Student: The target is a HEPN domain-containing protein, with this sequence: MNRAFKKCLENKKIAPSPHAKSLVKKELSVAEQDLAEARDRLQNERYKYATINSYYAAFHAARALLYSKGLRERSHYCLSVAIEALFVETGELEARFLRDLNNLMSLREKADYGGSFSREAALLCVHYAEEFLERSRSITLK

The starting design is a 65-residue minibinder: SEKKITRQRLKMLTQQIFDLTKELEAAEKADPGGKEAKEVAAQLAKVKAEWRPVAFRVHLDPSFQ

Computed backbone of the complex, before any changes:
């Protein structure tokens, strides 16, 4: 078992939840709604908000993965740790999805700080969220 | 420079994706699942395949920064 994941369990930042599996479809539905909003923002040249909604969609896709294992998170750090331990290290999820999530967070923060966001970066964020959500659905829904 | 050329290529491919996305939306509205919509979707997929490695390189590859 991954050492960081063990710590998250010991500290109760990741915990079993009897209702988590019943919430998987809801998390995926929220992710779909965020992605639809992101696409609309792109179409209307609202690149900052397209990026923000893309990140929310990816976050809910990650929660759906965790919830499918009957677990819930209490921190974003432990969510990432759990996804690595349960899906990336097992080979179910490609490592790039977790790595790219952190990099896209950095791109989002630069836009918030500077107040500008490129069309190219926003398109990449939306595309990443599309791929990750599709991958999350493939893994969690049979 | 090579980085400048790559960024210019990214801008061009991004514009093509936006243009084809609008064209696809119009084709689907006019004839859902029709021949034109399928042809535009195929072209969009082809441009996205060229776009994806360039976009990831420009924005996410630390060595490109």
């Amino acid at each position: 078992m991954n050492r960081a994941f063990k710590k998250c369990l010991e500290n109760k930042k990741i915990a079993p939840s009897p209702h988590a599996k019943s919430l998987v479809k809801k998390e995926l539905s929220v992710a779909e709604q965020d992605l639809a909003e992101a696409r609309d923002r792109l179409q209307n040249e609202r690149y900052k908000y397209a990026t923000i909604n893309s990140y929310y969609a990816a976050f809910h896709a990650a929660r759906a993965l965790l919830y499918s294992k009957g677990l819930r998170e209490r921190s974003h750090y432990c969510l990432s740790v759990a996804i690595e331990a349960l899906f990336v290290e097992t080979g179910e999820l490609e490592a790039r999805f977790l790595r790219d999530l952190n990099n896209l967070m950095s791109l989002r923060e630069k836009a918030d700080y500077g107040g500008s966001f490129s069309r190219e970066a926003a398109l990449l964020c939306v595309h990443y969220a599309e791929e990750f959500l599709e991958r999350s659905r493939s893994i969690t829904l049979k | 420079s090579e980085k400048k050329i790559t960024r210019q290529r990214l801008k061009m491919l991004t514009q093509q994706i936006f243009d084809l996305t609008k064209e696809l939306e119009a084709a689907e509205k006019a004839d859902p699942g029709g021949k034109e919509a399928k042809e535009v979707a195929a072209q969009l997929a082809k441009v996205k395949a060229e776009w994806r490695p360039v976009a990831f390189r420009v924005h996410l590859d630390p060595s490109f920064q």

How does it sit?

Tutor: Two binder helices lie against a mostly helical surface. The first meets target L42, Q43, R119, E120 and L123. The second covers target L123, L124 and H127, reaching D100, N103, L107 and E131. All structures and effects here come from computation, not experiment.

Student: I'll give binder residues as mutations and target residues as their partners. Take F18Y+R52H. F18 rests on L42, R119 and L123, while R52 hydrogen-bonds to H127 and forms a salt bridge with E131. Does this improve, impair or maintain binding?

Tutor: It likely impairs it greatly, and no reliable pose emerges. Histidine is shorter than arginine and mostly uncharged, so the salt bridge may be lost. The starting design remains our working design.

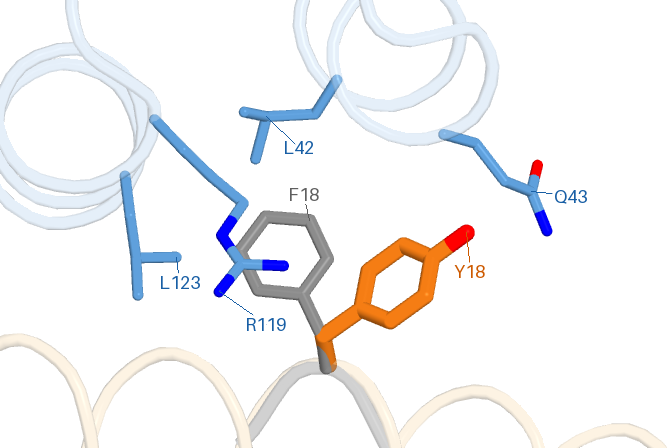
F18Y overlaid on the earlier pose near target L42, Q43, R119 and L123, with the old side chain gray, the new one orange and target residues blue. Only one of the repeated predictions is pictured each time, with dashes for its possible hydrogen bonds; the discussion ignores those that don't recur across predictions.

Student: In K11R+K48F, K11 lies against E120 and K48 has no steady partner. Favourable or unfavourable?

Tutor: Favourable, by prediction, and it becomes the working design. R11 only grazes R119 and E120, but F48 covers L123 and H127, plausibly burying exposed surface. Binder R52 gains a salt bridge with D100 and contact with Y128, and A55 meets L124, though binder F56 and L60 lose some contacts.

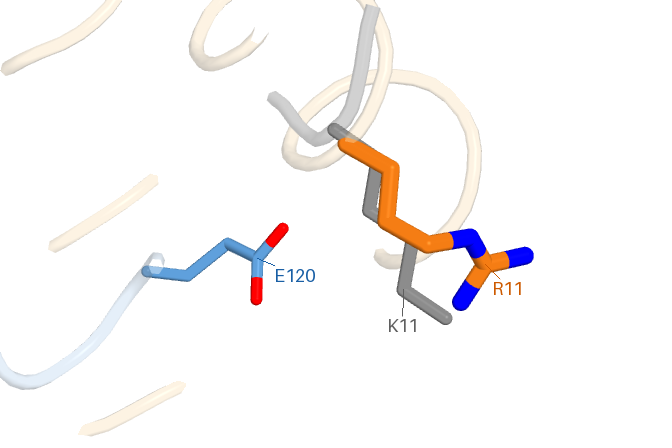
K11R beside target E120.

Student: T14 nestles among R119, E120 and L123, and F56 brushes N103, L124 and Y128. Would T14V+F56K bind more strongly or weakly?

Tutor: Far more weakly, as modelled, with no dependable placement. Valine removes a hydroxyl beside charged residues and lysine replaces a ring with a charge; either could matter.

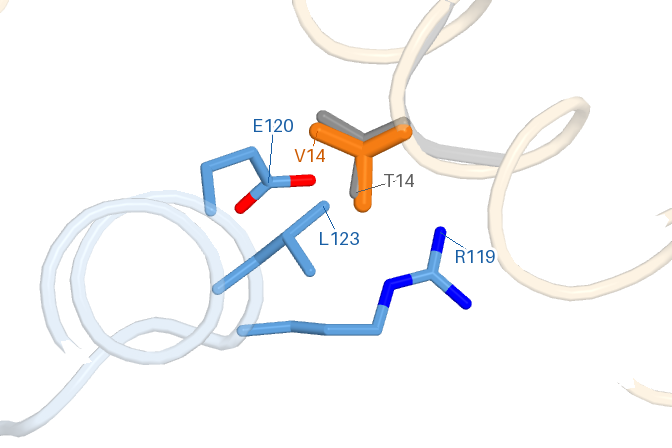
T14V overlaid on the earlier pose, with target R119, E120 and L123.

Student: What does W51K+A55F do to binding? W51 covers L123, L124 and H127, and A55 touches L124.

Tutor: It likely impairs it severely, leaving the pose uncertain. Lysine is a poor cover for leucines, and phenylalanine may not fit where alanine sat.

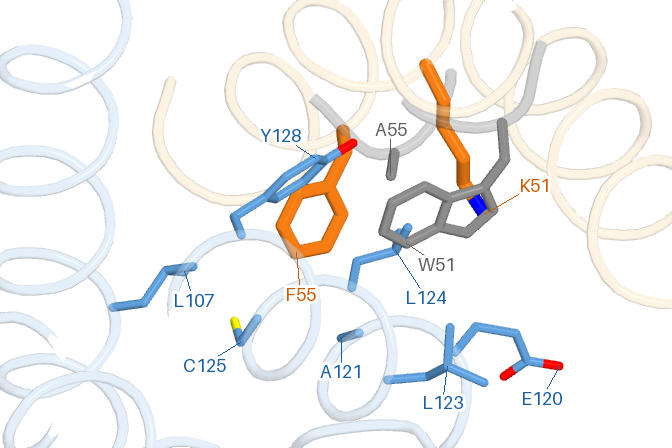
W51K and A55F near target L107, L123, L124 and Y128.

Student: Is L10V+Q15E favourable? L10 leans on E120, and Q15 hydrogen-bonds to R119.

Tutor: It is predicted to be very unfavourable. V10 still meets E120, but E15 hardly reaches R119, despite their opposite charges. Binder T14 also loses R119 and L123, suggesting that the first helix sits less snugly.

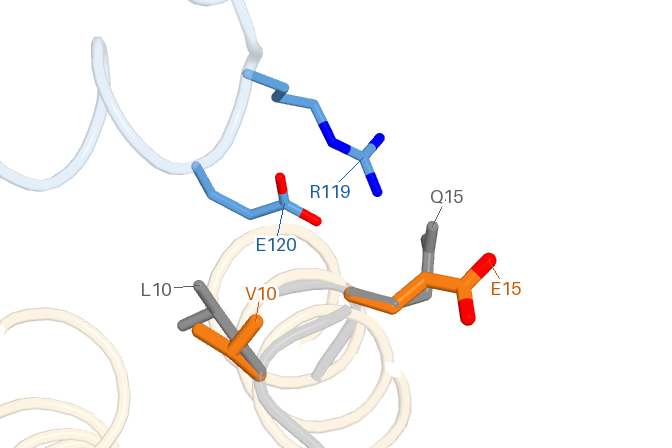
L10V and Q15E with target R119 and E120.

Student: Now W51F+H59F. W51 spans L123, L124 and H127. H59 contacts L107, E120, A121 and L124, with a backbone hydrogen bond to K110. Stronger or weaker?

Tutor: Much stronger in the prediction, so both mutations join the working design. F51 keeps L123 and L124, and F59 keeps E120 and A121. Hydrogen bonds disappear, including binder E25 to Q43 and R52 to H127, so the contacts don't explain the gain. Perhaps plain nonpolar rings suit this leucine-rich patch better.

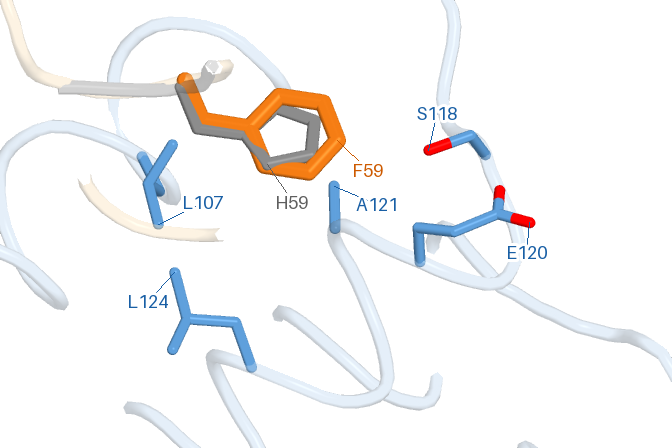
H59F among target L107, S118, E120, A121 and L124.

Student: How would R11N+F48V affect binding? R11 skims R119 and E120, and F48 covers L123 and H127.

Tutor: It likely impairs it greatly. N11 skims only E120, and V48 keeps only H127, probably being too short to span both partners. Binder I17 and F56 gain contacts, but Q15 loses its bond to R119, and R52 leaves H127 and Y128.

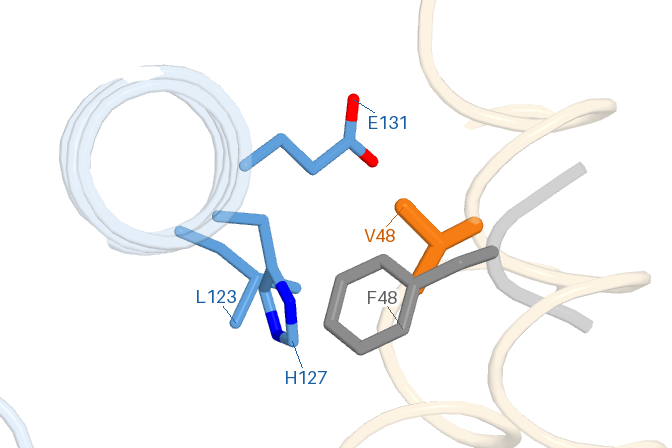
F48V near target L123, H127 and E131.

Student: Consider F18M+R52I. F18 rests on L42, R119 and L123. R52 pairs with D100 and E131 and lies along H127 and Y128, near the like-charged R96. Favourable?

Tutor: Strongly unfavourable, as computed. M18 only brushes L42, Q43 and R119, and I52 retains just H127. Losing a ring and both salt bridges seems to outweigh any relief from R96.

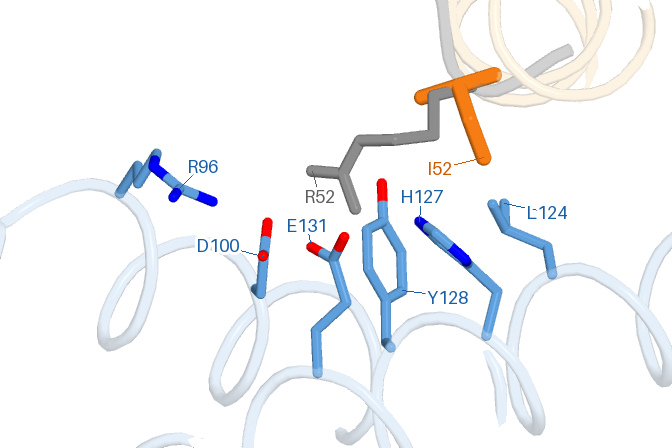
R52I with target R96, D100, H127, Y128 and E131.

Student: With F48 on L123 and H127, and L60 on N103 and L107, is F48R+L60M stronger or weaker?

Tutor: Far weaker, by prediction. M60 keeps both partners. R48 hydrogen-bonds to H127 and forms a salt bridge with E130, but leaves L123. The new polar contacts may not repay the lost nonpolar cover.

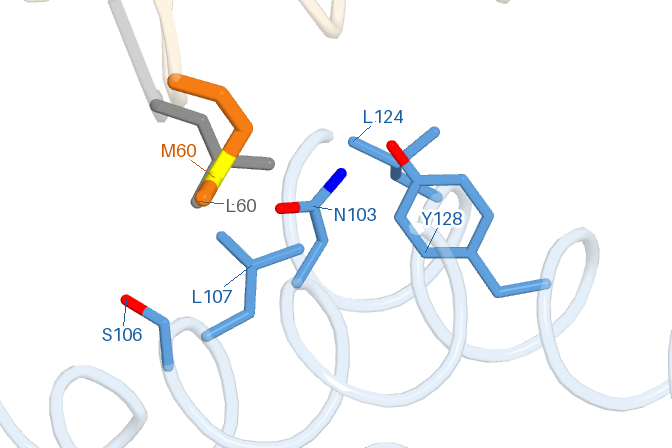
L60M near target N103, S106 and L107.

Student: Does T14K+F59W improve binding? T14 sits among R119, E120 and L123, and F59 against E120 and A121.

Tutor: It likely impairs it badly, and the binder finds no convincing position. Both replacements are larger, so crowding around E120 is a possible cause.

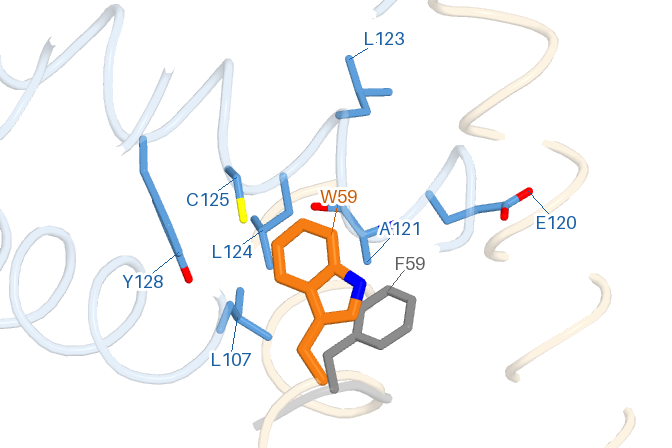
F59W overlaid on the earlier pose, near target L107, E120, A121 and L124.

Student: In I17L+R52K, I17 touches L123, and R52 bridges D100 and E131 alongside H127 and Y128. Favourable or not?

Tutor: Very unfavourable in the model. L17 keeps L123, and binder R7, L10 and R11 pick up F117, but K52 holds only H127. Charge alone seems insufficient: arginine's longer reach and broad tip may be what serves both acids.

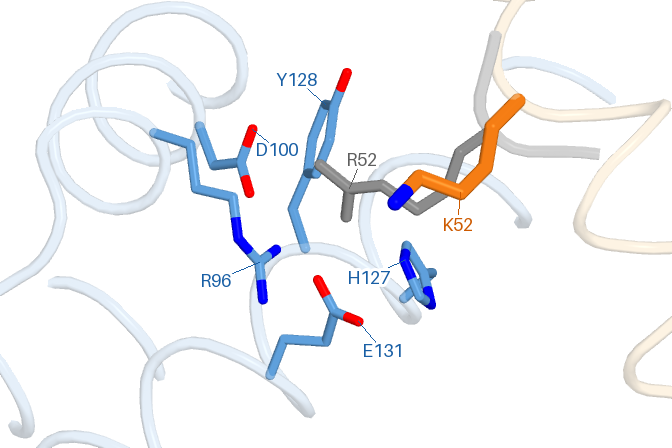
R52K with target R96, D100, H127, Y128 and E131.

Student: Would F48I+F56P be stronger or weaker? F48 covers L123 and H127, and F56 now rests on N103.

Tutor: It is expected to be much weaker. I48 merely grazes E131, P56 grazes N103, and binder R52 loses H127. The ring's cover is gone, and proline may also distort the helix.

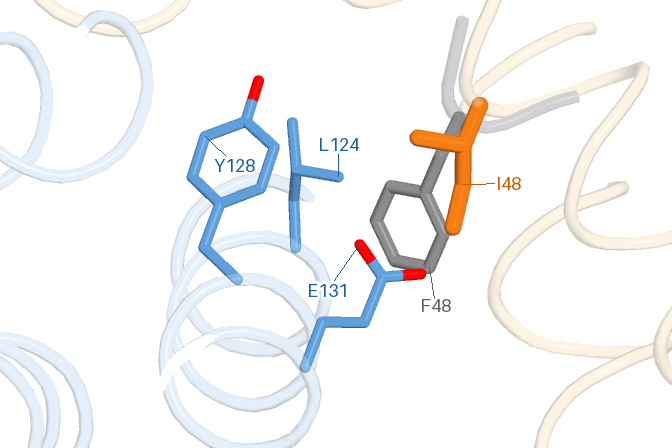
F48I near target L124, Y128 and E131, with the old binder laid onto the new pose.

Student: And F48R+F56H, replacing those same rings on L123, H127 and N103?

Tutor: It likely impairs binding greatly. R48 again bonds to H127 and E130 without covering L123, and H56 lightly touches N103, L124 and Y128. Two setbacks with different companions cast suspicion on R48, without isolating it.

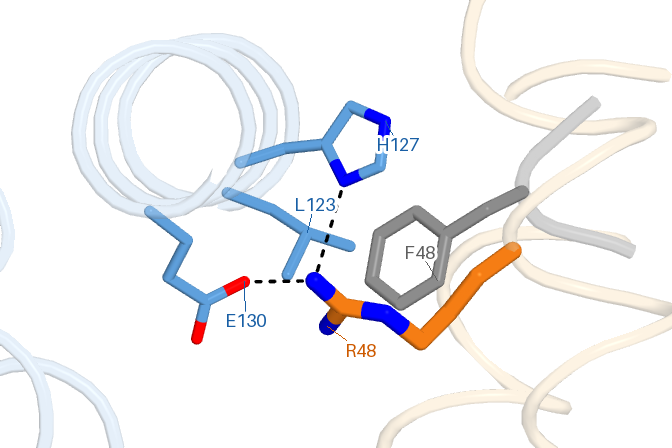
F48R beside target L123, H127 and E130.

Student: Is F51T+F56Y favourable? F51 lies over L123 and L124, and F56 on N103.

Tutor: Highly unfavourable, as predicted, with no trustworthy pose. Small, polar threonine probably leaves the leucines poorly covered, though tyrosine's share is unknown.

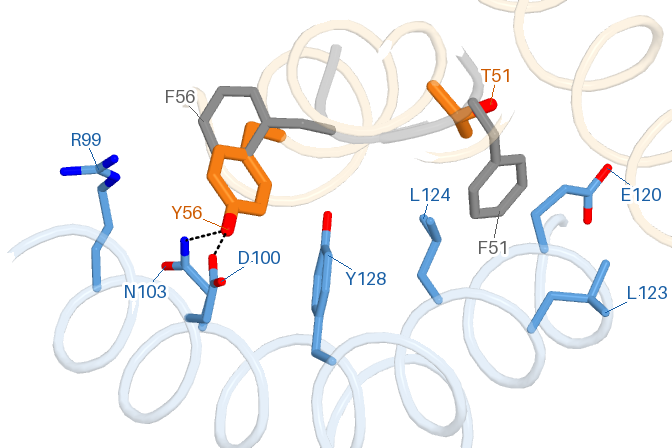
F51T and F56Y near target D100, N103, L123, L124 and Y128.

Student: F51H+R52Q changes the ring over those leucines and the arginine between D100 and E131. Stronger or weaker?

Tutor: Far weaker by computation, and the placement is unresolved. Histidine brings polarity to a greasy patch, and neutral glutamine cannot form salt bridges, so both may contribute.

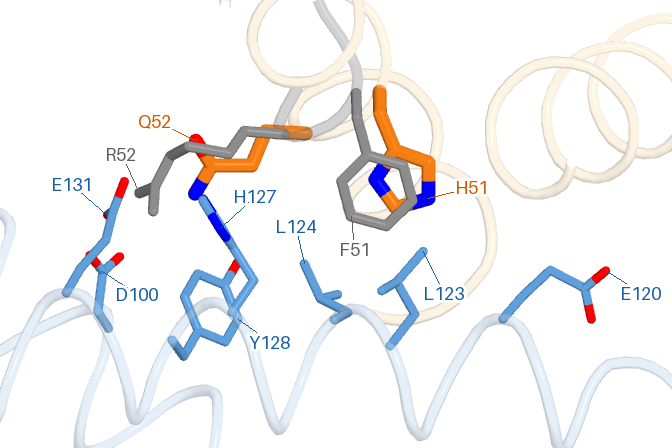
F51H and R52Q near target D100, L123, L124, H127 and E131.

Student: What about F48L+R52S, where F48 covers L123 and H127 and R52 holds both acids?

Tutor: It likely impairs binding, though less drastically. L48 keeps only H127, and S52 just skims L124, H127 and Y128. The missing cover and salt bridges fit a loss, but don't explain why it is milder.

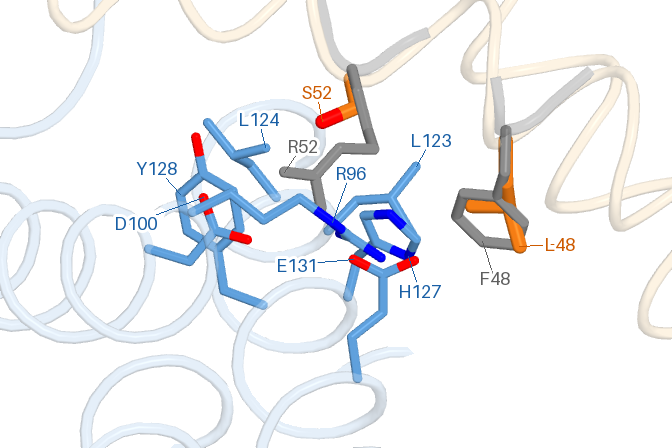
F48L and R52S with target D100, L123, H127, Y128 and E131.

Student: In R11N+T21S, R11 only brushes R119 and E120, and T21 has no steady partner. Favourable or unfavourable?

Tutor: Strongly unfavourable, in the prediction. N11 still brushes E120 and S21 has no steady partner either, so the contacts explain little. Arginine's charge near E120, or the stability of the binder's helix, might matter.

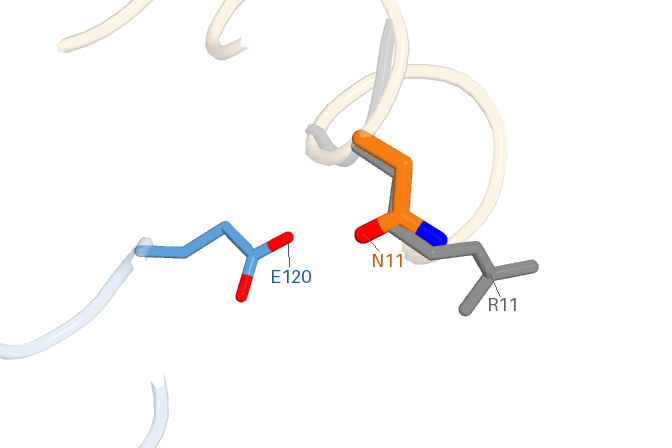
R11N beside target E120.

Student: Would F48Y+F51I be stronger or weaker? F48 meets L123 and H127, and F51 meets L123 and L124.

Tutor: Much weaker, as modelled. Y48 keeps only H127, and I51 scarcely reaches L124. The first helix gains F117, but binder T14, R52 and L60 lose R119, H127 and L107, respectively. Without the ring at 51, the binder may settle differently.

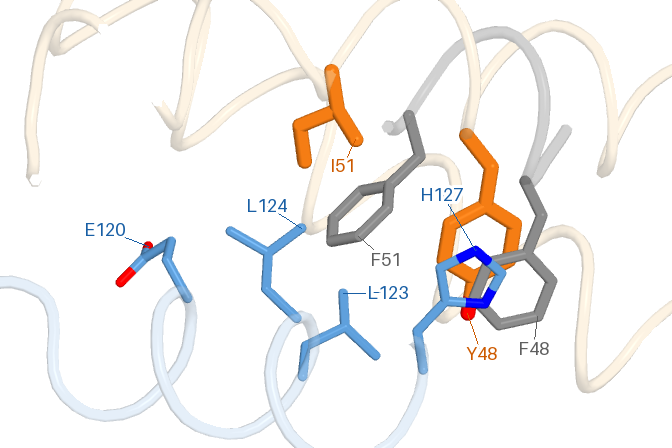
F48Y and F51I with target E120, L123, L124 and H127.

Student: Does F48Y+F56M improve, impair or maintain binding? F48 covers L123 and H127, and F56 rests on N103.

Tutor: It likely maintains it, and the working design stays. Y48 holds both partners, while M56 lightly touches N103, L124 and Y128. Tyrosine seems tolerated here, which points to F51I as the main problem in the previous candidate.

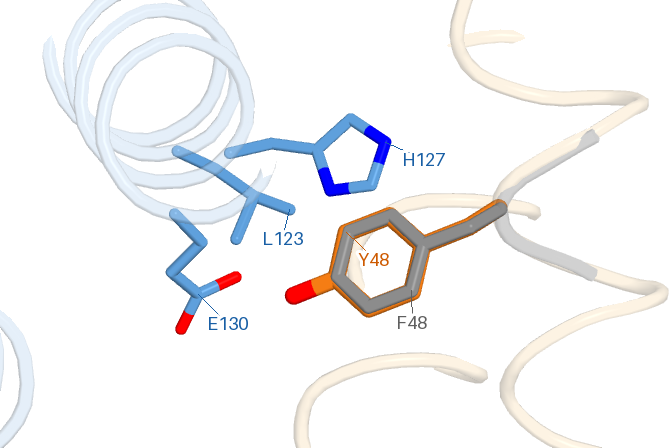
F48Y near target L123, H127 and E130.

Student: Which design comes out best overall?

Tutor: The one carrying K11R+K48F+W51F+H59F, with a confident modelled interface and far better predicted binding than the start: SEKKITRQRLRMLTQQIFDLTKELEAAEKADPGGKEAKEVAAQLAKVFAEFRPVAFRVFLDPSFQ

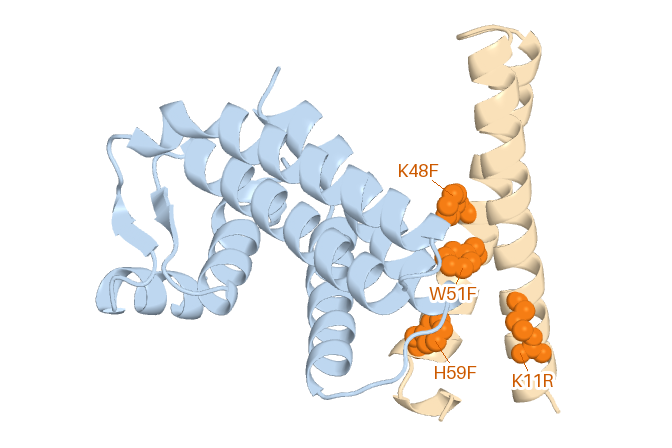
The final complex, with the target pale blue, the binder pale orange and side chains that differ from the start as orange spheres.

Student: So what does this target want from a binder?

Tutor: The predictions favor nonpolar cover over target L123 and L124, flanked by polar contacts. On the binder's second helix, that means phenylalanine or tyrosine at 48 spanning L123 and H127, phenylalanine at 51 over both leucines, and phenylalanine at 59 against E120 and A121. Arginine at 52 links D100 and E131, small A55 meets L124, and L60 meets N103 and L107. Position 56 appears to accept methionine.

On the first helix, they favor keeping R11 near E120, compact T14, Q15 bonded to R119, and F18 against L42, R119 and L123.

Mutations came in pairs, so individual credit is uncertain. Still, the predictions argue against losing the rings at 48 and 51, replacing R52 even with lysine, adding bulk at 14, 55 or 59, and trading cover of L123 for a salt bridge at the edge.